A binder to this site on a bacterial type II toxin-antitoxin PemK/MazF family toxin must deal with two kinds of chemistry at once. Leucines and alanines lie along the loops, while the neighbouring strands mix aliphatic side chains with charged ones, which are costly to strip of water. The binder considered here is a nanobody. All structures and outcomes are computed predictions, and none is a measurement.

The target sequence is: MLYRRGDVVLALFPNADLRTAKRRPVLIVQADNLGTGLGQTITAMITSNLARAGHPSRVFVSLATPEGQQTRLLADSVIMTDNLVTLLEVEIDRKIGTWSNMARVDAAIKYTLAIPSTGRTAKYQKKF

The starting nanobody is: EVQLVESGGGLVQPGGSLTLSCAASGFTVSDRGRAWYRQAPGKKRELVAGIIDDGRQSYMDSVKGRFTISRDNAKNSVYLQMNSLRAEDTAVYYCAATGADHNLVLIYWGQGTLVTVSS

Residues are numbered sequentially along each chain, with no antibody scheme. Each mutant is made from, and compared with, the best design so far, called the template.

G33Y places an aromatic ring in CDR1, where Gly33 only grazes target Leu74. With this mutation, the binder likely ranks far below the template. No reliable binding pose emerges, perhaps because there is no room for a ring where glycine has only a hydrogen.

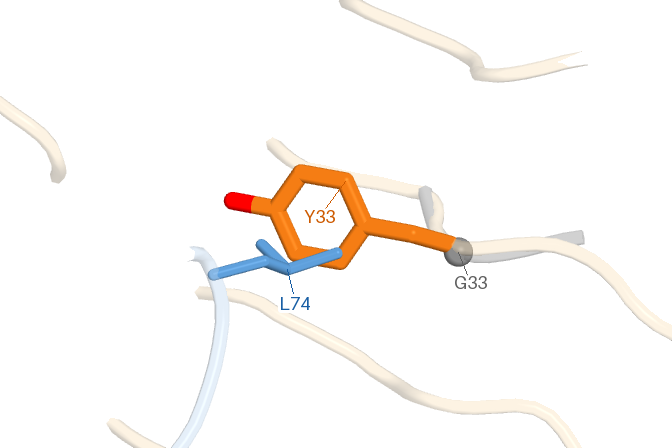
G33Y laid onto the template's pose, with the old residue in gray, the new in orange and target Leu74 in blue. Here and below, any dashes link polar atoms that lie close in one sampled model; some don't hold up in repeat predictions, and the text doesn't count them.

In CDR3, Ile107 brushes target Arg23 and Arg94. When I107Q is applied, binding should persist essentially unchanged, and the template is kept. Gln107 makes only light contact with Arg23, suggesting that neither neutral side chain contributes much.

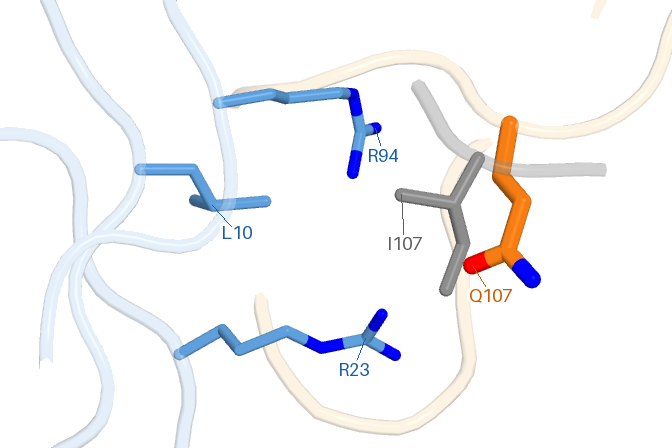
I107Q with target Leu10, Arg23 and Arg94.

Binder Leu106, also in CDR3, rests against target Leu74. Compared with the template, L106F is predicted to produce far looser binding. The complex cannot be modelled with confidence. Phenylalanine remains hydrophobic, so its larger, rigid ring is the likelier difficulty.

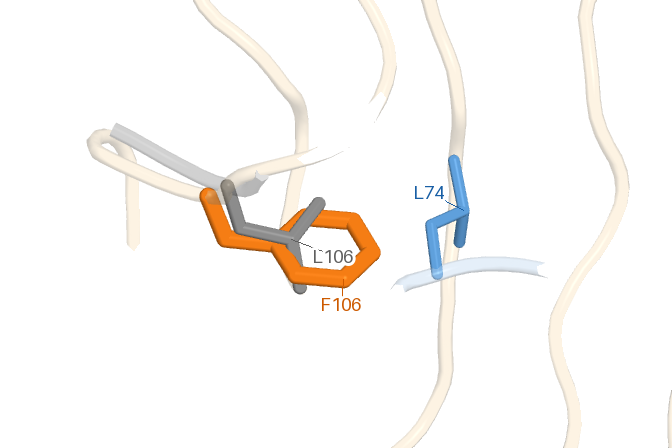
L106F beside target Leu74.

G33K gives binder position 33, with its faint contact to target Leu74, a long cationic side chain. The target is expected to associate far less readily with this mutant than with the template. No dependable pose results, and since flexible lysine fares like tyrosine, added bulk is a plausible common cause.

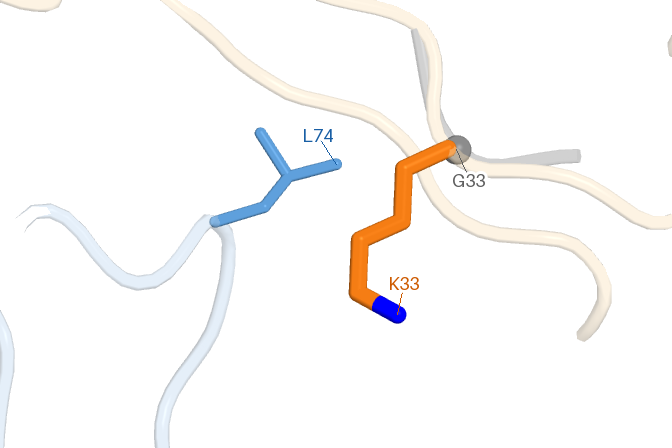
G33K laid onto the template's pose, near target Leu74.

A35I + D101E changes two loops together. Ala35 of CDR1 just reaches target Leu74, while Asp101 of CDR3 lies against target Lys22, hydrogen-bonds to the Arg23 backbone and uses its own backbone to bond with Arg24. With both mutations, the binder likely ranks far below the template. Its placement becomes uncertain, and either enlarged side chain could be responsible.

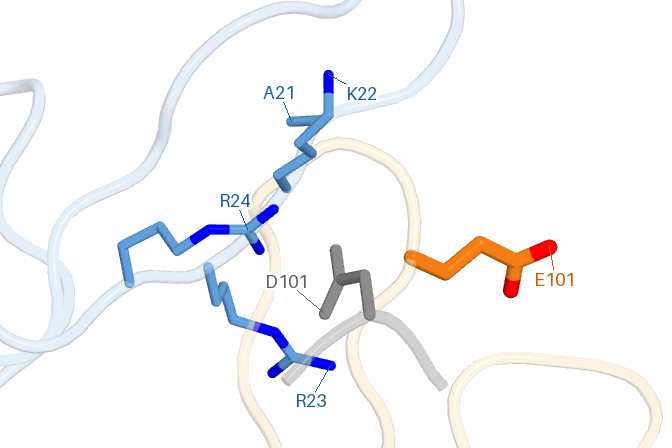
D101E in the double mutant laid onto the template's pose, with target Ala21, Lys22, Arg23 and Arg24.

Ile52 of CDR2 sits against target Leu74 and Ala75. When I52T is applied, binding should weaken greatly. The mutant has no well-defined pose. Threonine keeps the branched shape but is shorter and polar, so it probably covers this nonpolar surface poorly.

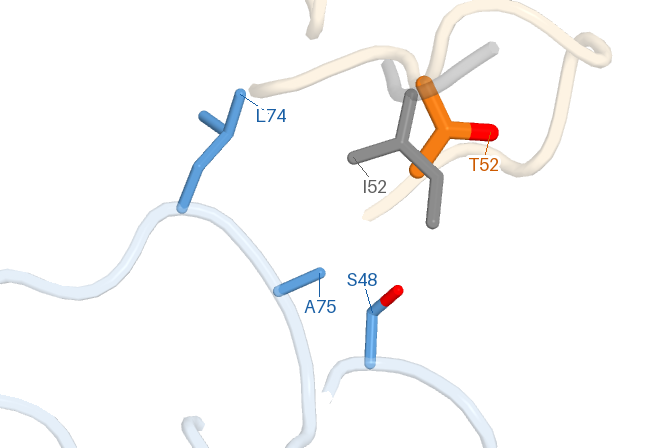
I52T laid onto the template's pose, with target Ser48, Leu74 and Ala75.

I107E puts a carboxylate where binder Ile107 skims target Arg23 and Arg94. It is predicted to produce tighter binding than the template. Glu107 forms a salt bridge with Arg23, although binder Asp101 loses its hydrogen bond to that arginine's backbone. Glutamine has nearly the same shape and brings no gain, which points to the charge. This mutant becomes the template.

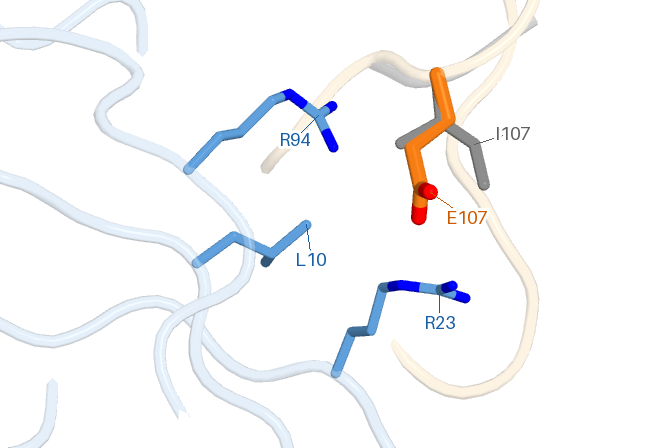
I107E with target Leu10, Arg23 and Arg94.

R34M removes a positive charge from CDR1, where Arg34 has only marginal contact with target Leu74. The mutant is expected to associate with the target about as readily as the template. Met34 is equally peripheral, which probably explains the indifference, and the template stays as it is.

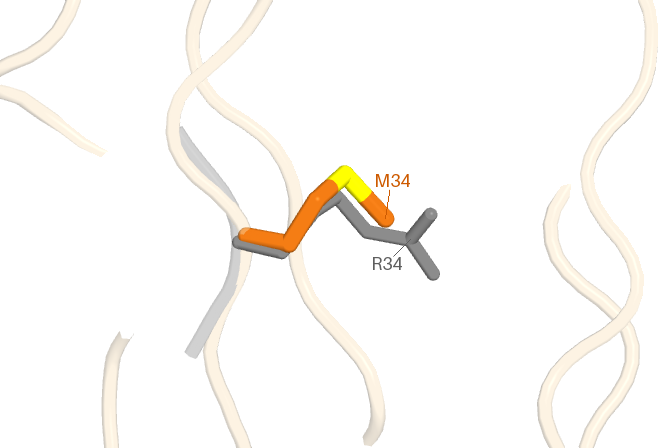
R34M, with no target residue close enough to be drawn.

R56H + N103D alters two partners of target Ser48. Arg56 of CDR2 hydrogen-bonds to the backbones of target Ser48 and Asp76 and leans on Leu50, while Asn103 of CDR3 also bonds to Ser48. With this pair, the binder likely falls far below the template. No trustworthy pose is obtained. Histidine lacks arginine's reach and aspartate lacks asparagine's donor group, but their effects cannot be separated.

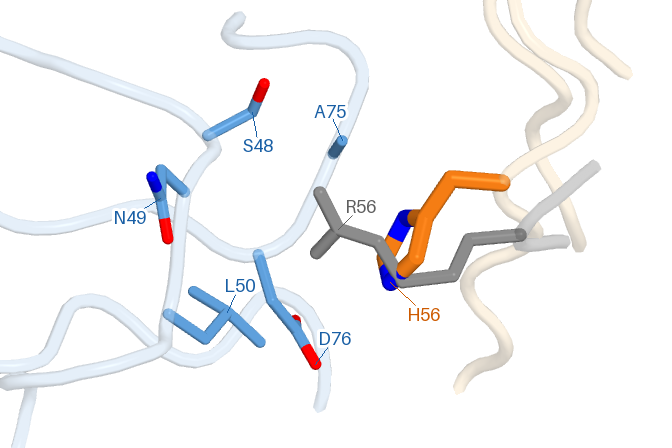
R56H in the double mutant, with target Ser48, Asn49, Leu50, Ala75 and Asp76.

G33L offers an aliphatic side chain where binder Gly33 scarcely meets target Leu74. When it is applied, binding should weaken sharply. The binding geometry is again unresolved. Aromatic, charged and aliphatic replacements all fare alike, suggesting that the position needs glycine's small size or its backbone freedom.

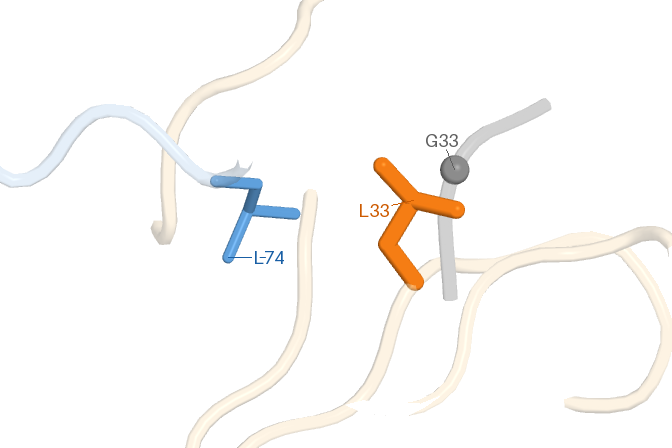
G33L beside target Leu74.

In the current template, Leu106 contacts target Leu74 and makes a backbone hydrogen bond to target Arg94. L106K is predicted to produce much looser binding. No convincing complex emerges, possibly because a long cationic chain suits neither the leucine nor the nearby arginines.

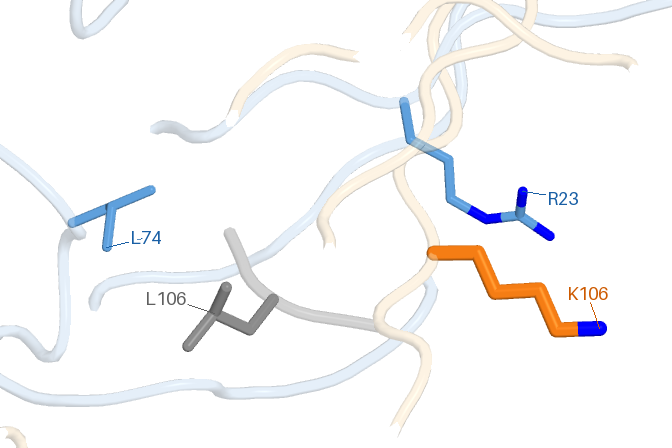
L106K laid onto the template's pose, with target Arg23 and Leu74.

L106A trims the same binder leucine, with its contacts to target Leu74 and Arg94, to a methyl side chain. The mutant is expected to associate far more readily than the template, and it takes over that role. Ala106 only brushes those two residues, but contacts shift elsewhere. Binder Ala35 now presses on target Leu74, binder Ser58 meets target Leu63, and the backbone of framework Leu47 hydrogen-bonds to target Gln69. In exchange, binder Ile52 and Val105 lose their packing against target Leu74 and Pro25 respectively, and Ser58 gives up a hydrogen bond to the Leu74 backbone. Taken with phenylalanine and lysine, this suggests that bulk at position 106 keeps the nanobody from settling onto the target.

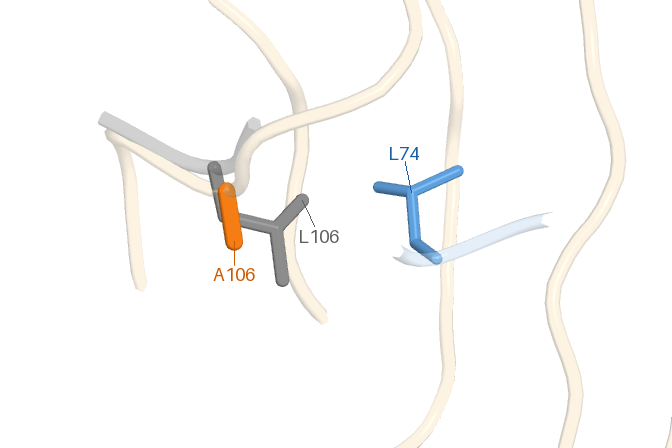
L106A beside target Leu74.

His102 of CDR3 lies against target Leu10 and Arg23. With H102Q, the binder likely ranks above the template, and the mutation is carried forward. Gln102 touches the same two residues, so the contacts do not explain the gain.

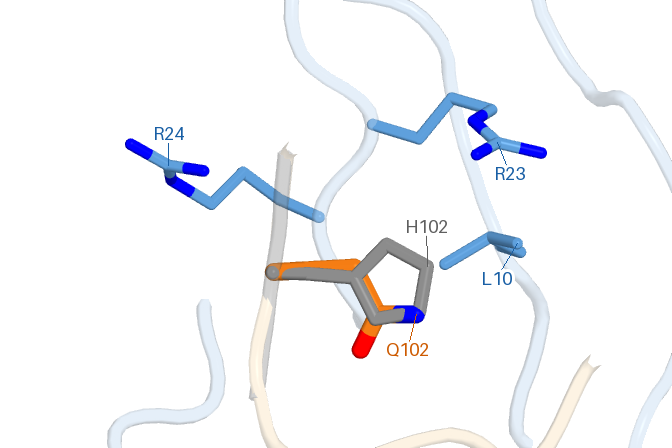
H102Q with target Leu10, Arg23 and Arg24.

Gly50 of CDR2 makes only glancing contact with target Leu74. When G50W is applied, binding should weaken greatly. The indole packs against target Leu63 and Leu74, and binder Tyr37 also reaches Leu74. However, binder Arg56 loses its contact with target Leu50 and its bond to the Asp76 backbone, and binder Ser58 parts from Leu63. The ring seems to win its contacts by displacing more valuable ones in CDR2.

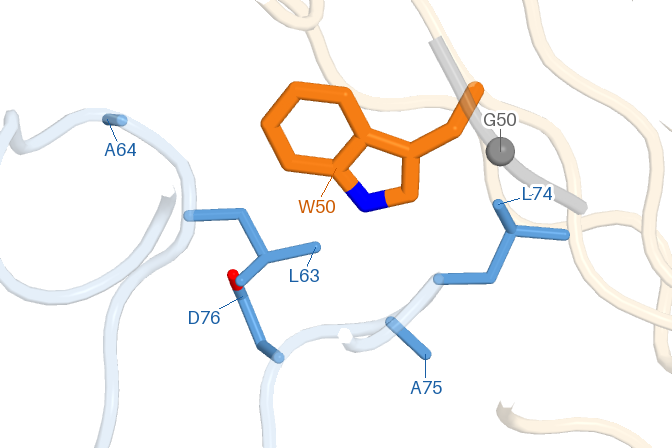
G50W with target Leu63, Ala64, Leu74, Ala75 and Asp76.

Binder Glu107 now forms salt bridges with both target Arg23 and Arg94, close to the like charge of target Asp93. E107D is predicted to produce roughly equivalent binding, so glutamate is retained. Asp107 keeps both bridges without the close approach to Asp93, and binder Ala106 gains a backbone hydrogen bond to Arg94. Charge appears to matter more here than length.

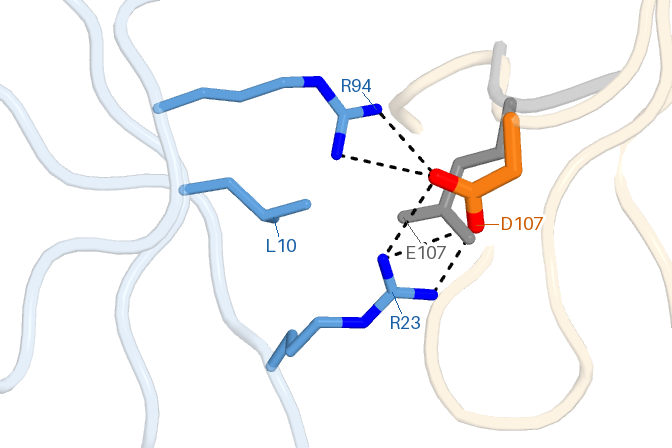
E107D with target Leu10, Arg23 and Arg94.

Y59L replaces a CDR2 tyrosine that lightly touches target Leu63 and Ala64. The target is expected to associate far less readily with this mutant than with the template. Leu59 has no persistent target contact, but so small a loss hardly explains the result. The ring may instead support the nanobody's own conformation.

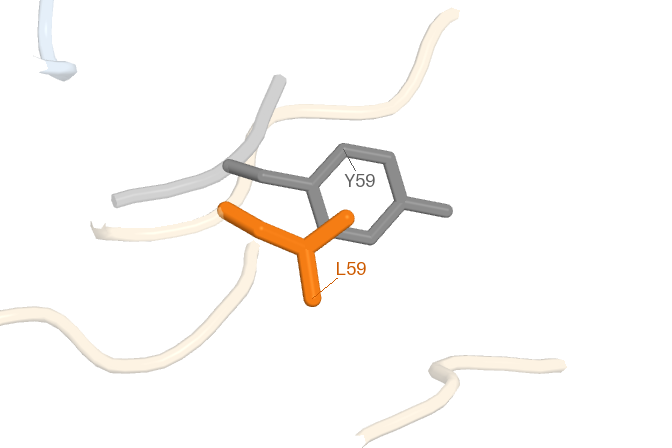
Y59L, with no target residue close enough to be drawn.

R34M + T98S changes two binder residues near target Leu74, which Arg34 grazes and Thr98 of CDR3 packs against. With both mutations, the binder likely ranks above the template, and both are kept. Met34 and Ser98 each touch Leu74 only lightly. R34M alone is neutral on an earlier template, which hints that the smaller serine relieves crowding, but T98S is not tested alone and the gain belongs to the pair.

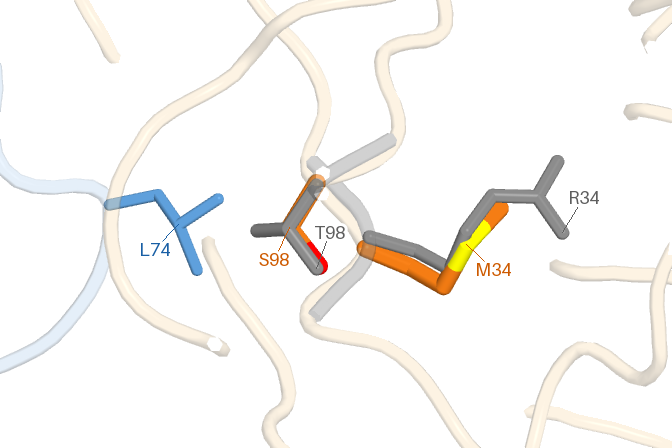
R34M + T98S with target Leu74.

This mutant is the best design overall. It carries R34M + T98S + H102Q + L106A + I107E, has a confidently modelled interface, and is predicted to bind far better than the starting nanobody.

Its sequence is: EVQLVESGGGLVQPGGSLTLSCAASGFTVSDRGMAWYRQAPGKKRELVAGIIDDGRQSYMDSVKGRFTISRDNAKNSVYLQMNSLRAEDTAVYYCAASGADQNLVAEYWGQGTLVTVSS

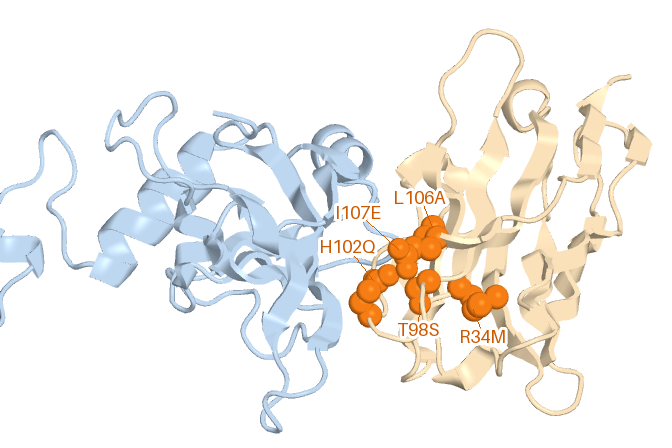
The whole final complex, with the target in pale blue, the binder in pale orange and the side chains that differ from the start as orange spheres.

The predictions favor a binder that surrounds target Leu74 without crowding it. In the final model, binder Leu104 pairs its backbone with that of Leu74 and packs against target Pro25, Ser48 and Ala75. Binder Ala35 and Leu47 add nonpolar contact with Leu74, while binder Val105 covers target Ile96. Polar anchoring comes from binder Arg56, Ser58 and Asn103, which between them hydrogen-bond to target Ser48 and Asp76. The target's basic patch favors carboxylates, with binder Asp101 facing Arg23 and either glutamate or aspartate at 107 bridging Arg23 and Arg94.

Elsewhere on the binder, the predictions prefer glycine at 33 and 50, alanine at 106, isoleucine at 52, tyrosine at 59, glutamine at 102, and Ser98 together with Met34. They disfavor the paired changes A35I + D101E and R56H + N103D and, most consistently, large side chains at 33, 50 and 106, even hydrophobic ones that might seem natural partners for a leucine.